Q: The target is the IIB component of a bacterial PTS system: MSKIVLTRVDSRLIHGQVVTKWLQQSGANEILVVSDELEQDEFLQSIYLMAAPPGVSVVIKGIESAKEYWESQEKEEKKVLFLVPDLTTLKAMVDQEIIKEEIQVGGLGGGPNRKNVLKNINLSEEDVAILTELLTKGIHVFFQAIPEENPLPIQKLIEKYQSL

The starting design is an 88-residue minibinder: DELMEEMEEILEEVEEIIKEIDDPDIKEAMEELLKEFKRLYRRWLRRAANDKLLSYALDALEMFLLNIYKEAKKIMKEREEREERERQ

This is the structural model for those sequences.
């Protein structure tokens, strides 16, 4: 039975910290990227498929096809790094009961309606609402850029957002 | 820009390492990977004028290039270790 060894929210998706740190730390042999945009873009898919090191596969699915894919994996024995680009996609995975446990926030890029709350973490009002909902459900959500750093409870970032 | 300059320097180094590979089948396999990287990078460059998401895909292209580089270095290290054993 395949299992999720890490759930990471990272707007950059696959980059050096994922490849050099989190794949090794988690022991993952598959990166499951859930992104409707990537599912529709064969060129970008080609790039991300080649980004993983030997011994690690990349699987790219949209939100709906991720559910079917995950159900098909019950008889597999993969260690999966579950990777999403934003909190909206993460919420969809939680609502589908695919993601049930702790959630790591690694990076959230900037934008017009976003405030910078820490280093590379930018939150919108919608993001804060999603994070608050996850916390109300009892899901452990934390920020951690690299394994050597102590995780920071996401509540601290929400508090920072509210003070701005 | 700075990432692209760094990647182009790594690309030059990878090209030189691959030229030095003795095994013709391994050399051909590495040349095909490099050819695929160059194809994707050129397409990324053309798309850059029209796509806000381009910077994120550049990170993944860097990882692809570094995968090629690390494999090329591994191949050359294994050759050096064989040659050292043969000298003993």

How does it sit?

A: Its second and third helices face the target. Binder L40, R43, A57, A60, L61 and F64 cover a largely nonpolar helical patch that includes target F43, I47, Y48 and M50. Binder Y56 and M63 reach the loop around target R12 and H15, while binder R47 and D59 form salt bridges with target D41 and R12, respectively. All structures and binding effects here are computed, not measured.

Q: Does R43→K, in helix 2, improve binding?

A: No, it is predicted to be roughly neutral. Lysine, also long and positive, rests on target F43 as arginine does.

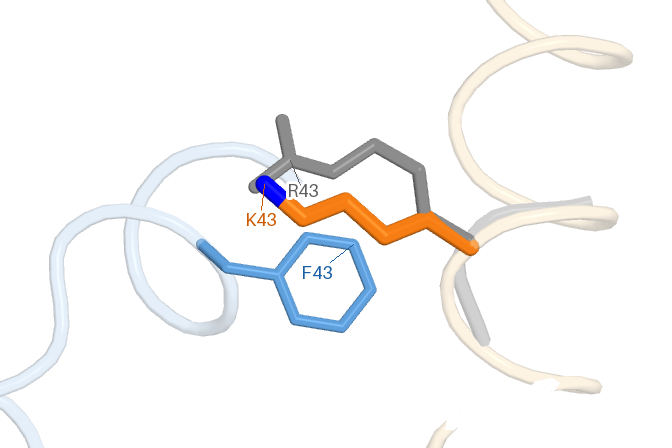
R43→K beside target F43, with the old side chain gray, the new one orange and target residues blue. Dashes in these pictures mark polar contacts in a single prediction; a bond that most other predictions lack is treated as absent in the text.

Q: If L40→Y, L53→F, Y56→F and A60→R are made together, does binding suffer?

A: Yes, severely, by prediction, and no reliable pose emerges. In the template, these positions touch target I47, E37, R12 and Y48, respectively. Larger side chains may crowd the interface, but no single mutation can be blamed.

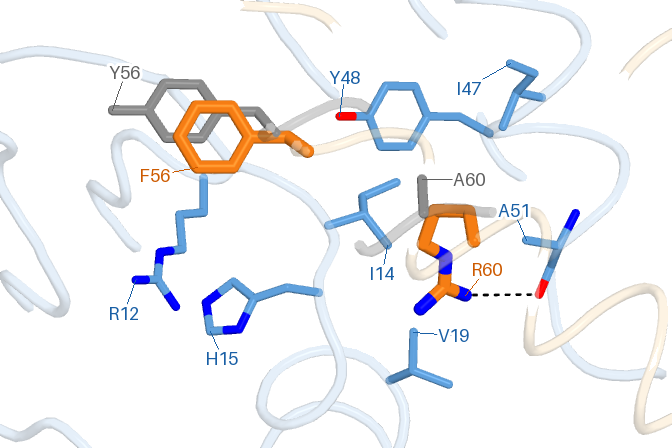
A60→R and Y56→F near target R12, H15, I47 and Y48.

Q: Which binds more tightly, the template or L61→E in helix 3?

A: The template, by a wide predicted margin; the variant cannot be placed with confidence. Leucine lies against target I47, and burying a carboxylate on that hydrocarbon is probably costly.

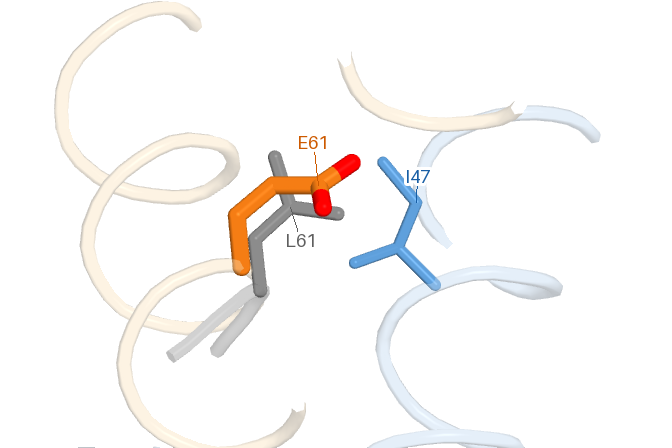
L61→E beside target I47.

Q: Does W44→G, in helix 2, improve recognition of the target?

A: Yes, predicted recognition improves, and this becomes the template. Both residues only graze target F43. Binder E36 and L40 gain contact with target M50, while contacts with target H15 and Y48 are lost. Removing the bulky ring may let the helices settle differently, though the contacts offer no clear explanation.

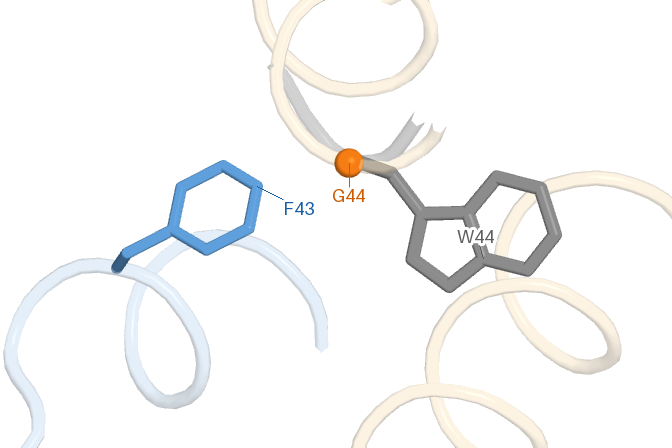
W44→G beside target F43.

Q: Would skipping the combination G44→T, D51→N, Y56→R and M76→V mean missing a better binder?

A: No, predicted binding declines. Binder R56 forms a salt bridge with target E37, and N51 removes a negative charge near it. Both look favorable, but the pose shifts and binder E36 and L40 lose target M50. Binder T44 makes only faint contact and V76 none. The cause is unresolved.

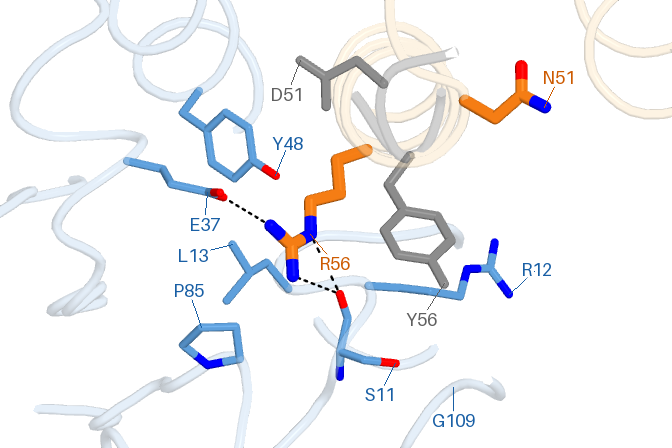
Y56→R and D51→N near target S11, R12, L13 and E37.

Q: Does R43→A improve binding?

A: No, the prediction is about level. Even alanine reaches target F43, suggesting that arginine's length and charge add little here.

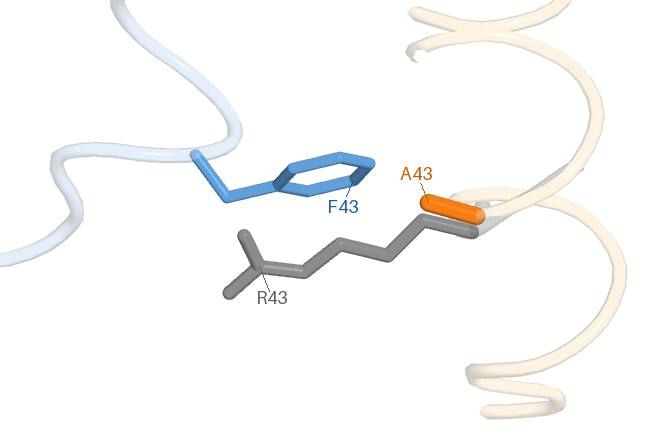
R43→A beside target F43.

Q: With M7→I, M63→V, R79→D and E83→K, does binding suffer?

A: No, it is predicted to improve, and all four join the template. Only position 63, in helix 3, touches the target: methionine brushes target G16, whereas valine nestles against H15, V19 and A51. The pose shifts, binder K52 pairs with target E37, and binder Y56 hydrogen-bonds to the backbone of target S11. The compact valine plausibly fits better, but its effect is not isolated.

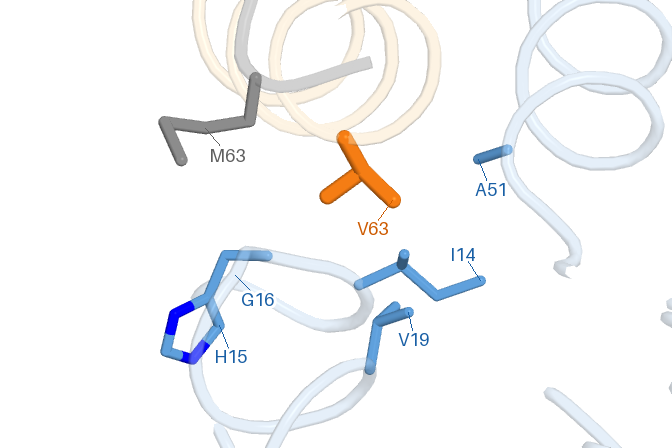
M63→V among target I14, H15, G16, V19 and A51.

Q: Compare Y56→S, in helix 3, with the template: which binds more tightly?

A: Neither; the predictions look equivalent. Tyrosine spreads over target R12, L13, L38 and L44. Serine keeps only R12 of these but hydrogen-bonds to target Y48, and binder L54 meets target L44, perhaps compensating.

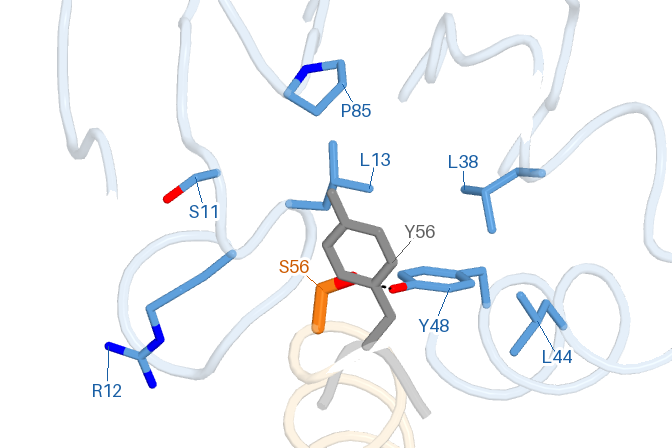
Y56→S near target R12, L13, L38, L44 and Y48.

Q: Does A60→P improve recognition?

A: No, predicted recognition worsens. Proline keeps alanine's contact with target Y48 and adds I47, but the binder loses its bonds to target E37 and S11. Lacking a backbone amide hydrogen, proline may distort helix 3.

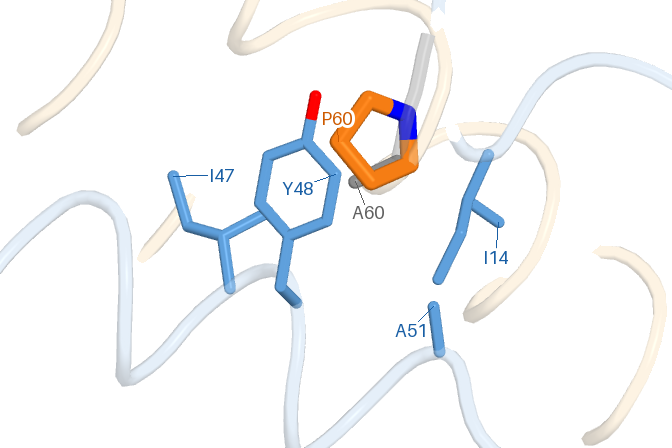
A60→P near target I47 and Y48.

Q: I'm tempted to drop the set R43→N, L53→R, L61→I and F64→Q. Would I miss a better binder?

A: No, predicted binding falls sharply. Binder R53 forms salt bridges with target E37 and D41, N43 stays on target F43, and I61 on target I47. However, binder Q64 trades target M50 for A51, and the pose shifts. Losing the aromatic ring may matter, though the four effects cannot be separated.

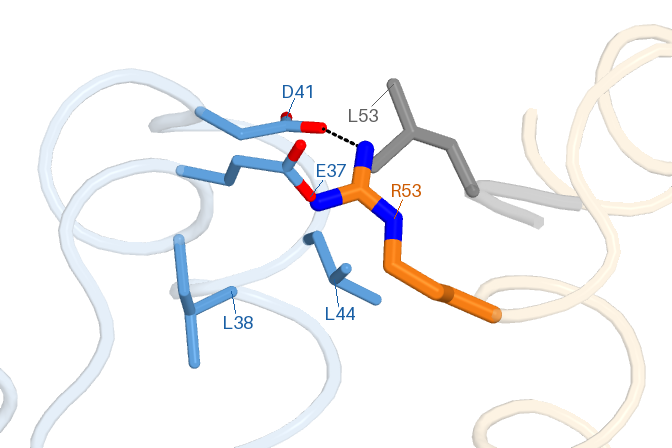
L53→R near target E37, L38, D41 and L44.

Q: Does R43→L improve binding?

A: No, the prediction is worse. Leucine lies on target F43 just as arginine does, so the contacts do not explain why it fares poorly where lysine and alanine were tolerated on earlier templates.

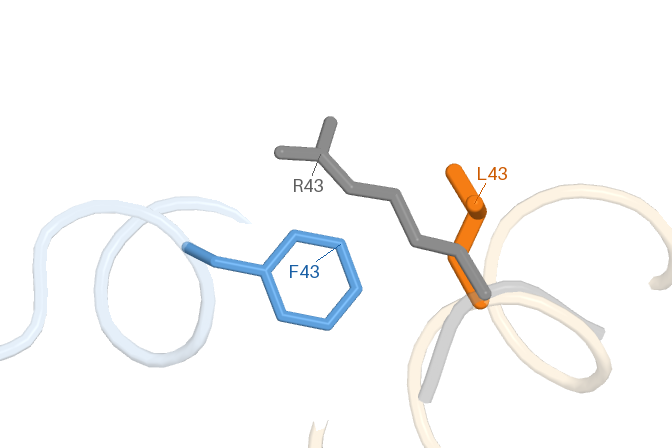
R43→L beside target F43.

Q: If Y56→M and V63→S are made, does binding suffer?

A: No, it is expected to hold steady. Methionine retains only target L44 among tyrosine's partners. Serine swaps valine's packing for a hydrogen bond to the backbone of target G16, and binder L66 reaches target G16 and Q17. These gains may offset the losses.

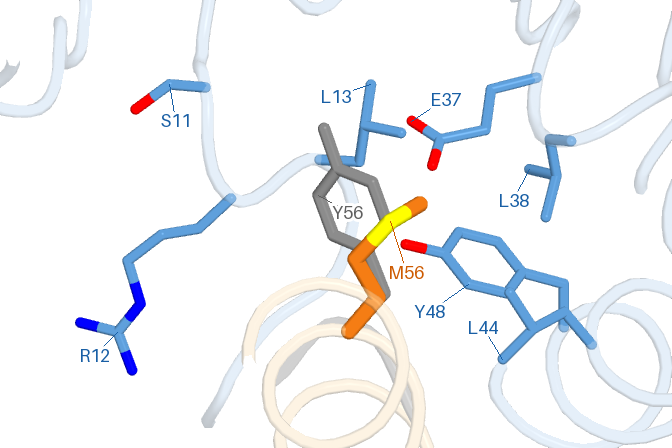
Y56→M near target R12, L13, L38 and L44.

Q: Which binds more tightly, the template or R43→L with D59→G?

A: The template, by prediction. Binder L43 still touches target F43, but glycine in helix 3 gives up the salt bridge to target R12 and only skims H15. That looks costly, yet R43→L alone is already worse, so glycine's share is uncertain.

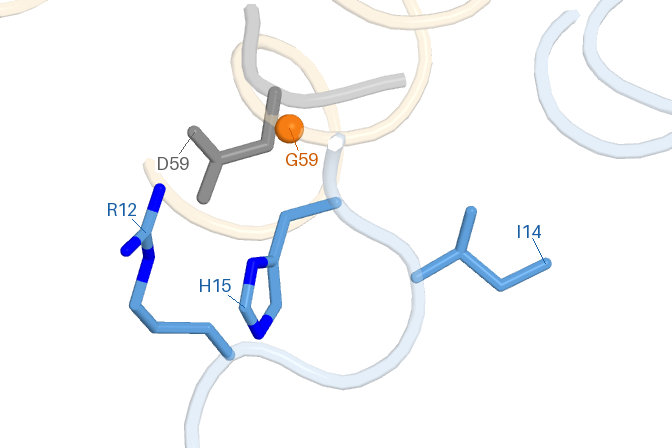
D59→G near target R12, I14 and H15.

Q: Does L33→F, in helix 2, improve recognition?

A: No, it worsens in the prediction. Leucine has no lasting target contact, while phenylalanine reaches target M50, as do binder E36 and F37. The pose shifts and the bonds to target E37 and S11 disappear, so the gain at one edge may cost more at the other.

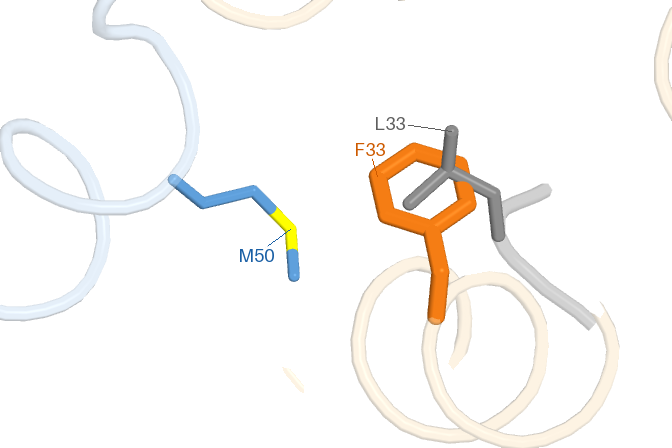
L33→F beside target M50.

Q: Would leaving out K52→Y, in the loop before helix 3, mean missing a better binder?

A: No, predicted binding declines. Lysine forms a salt bridge with target E37, which neutral tyrosine cannot replace, and binder L53 loses E37 too. Letting go of this acidic edge probably accounts for the decline.

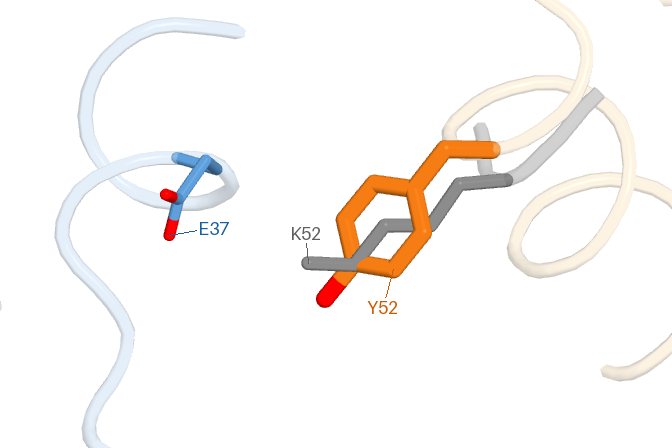
K52→Y near target E37.

Q: Do E2→R, E20→K, N50→K and V63→A together improve binding?

A: No, they make predicted binding much worse. Binder R2, K20 and K50 have no stable target contact, and A63 touches target G16 instead of H15, V19 and A51. The shifted pose puts binder D51 near the like charges of target E37 and D41. Lost packing and repulsion may both contribute.

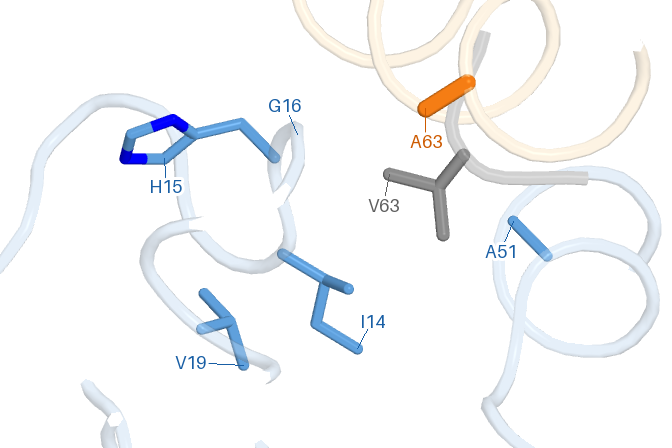
V63→A among target H15, G16, V19 and A51.

Q: With L54→P and K77→R, does binding suffer?

A: No, predicted binding improves, and both enter the template. In the loop, L54 has no steady target contact, whereas proline sits against target E37 and L44. Binder Y56 gains hydrogen bonds to target E37 and Y48, while its bond to target S11 and binder K52's salt bridge are lost. Proline may stiffen the loop in a useful shape. Position 77 stays off the target, but a contribution from it is not excluded.

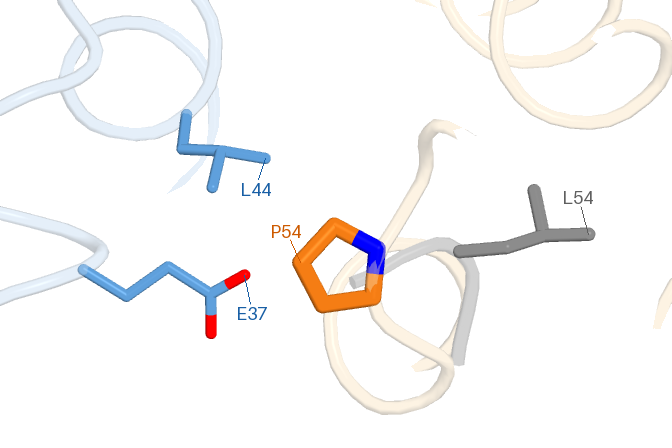
L54→P near target E37 and L44, with the old binder laid onto the new pose.

Q: Compare the template with R47→Q, A60→T, F64→K and L66→N combined: which binds more tightly?

A: The template is predicted to be far stronger, and the variant has no dependable pose. The mutations remove the salt bridge to target D41, enlarge the residue facing target Y48 and replace the ring on target M50 with a charge. Binder L66 has no steady target contact to lose. Any of the four could contribute.

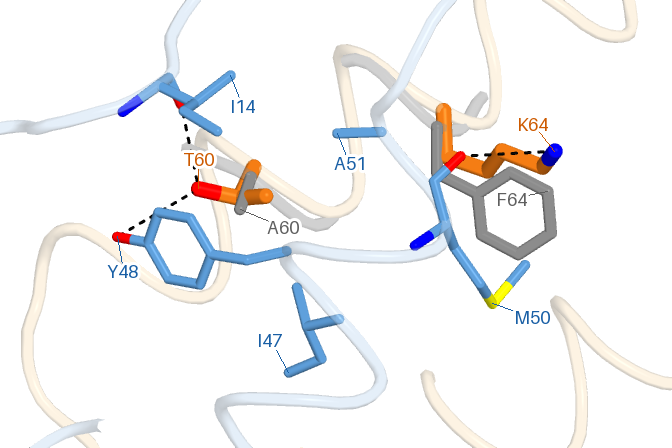
A60→T and F64→K near target I47, Y48, M50 and A51.

Q: Which design is best overall?

A: The template from step 17, carrying M7→I, W44→G, L54→P, M63→V, K77→R, R79→D and E83→K. It is predicted to bind far better than the start, with a confidently modelled interface.

Its sequence is: DELMEEIEEILEEVEEIIKEIDDPDIKEAMEELLKEFKRLYRRGLRRAANDKLPSYALDALEVFLLNIYKEAKKIMREDEERKERERQ

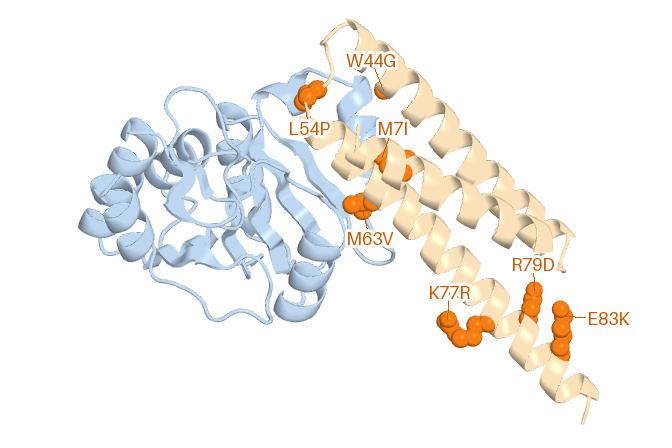
The final complex, with the target pale blue, the binder pale orange and side chains that differ from the start as orange spheres.

Q: What does this target want from a binder?

A: The predictions favor a nonpolar center: binder L40 and L61 on target I47, F64 on target M50, a small A60 against target Y48, and a compact V63 by target H15 and A51. The evidence is most direct for L61 and A60; the others change only in groups.

Around that center, the best design pairs binder R47 with target D41 and binder D59 with target R12, and binder N67 hydrogen-bonds to the backbone of target A51. The predictions also favor keeping hold of target E37, through binder K52 or through P54 and Y56, and they prefer glycine to tryptophan at binder position 44. Binder positions 43 and 56 tolerate some much smaller side chains.

They disfavor glutamate at binder position 61, proline at 60, leucine at 43, tyrosine at 52 and phenylalanine at 33. Added contacts and salt bridges do not guarantee better predicted binding, especially when the pose shifts and existing ones are lost.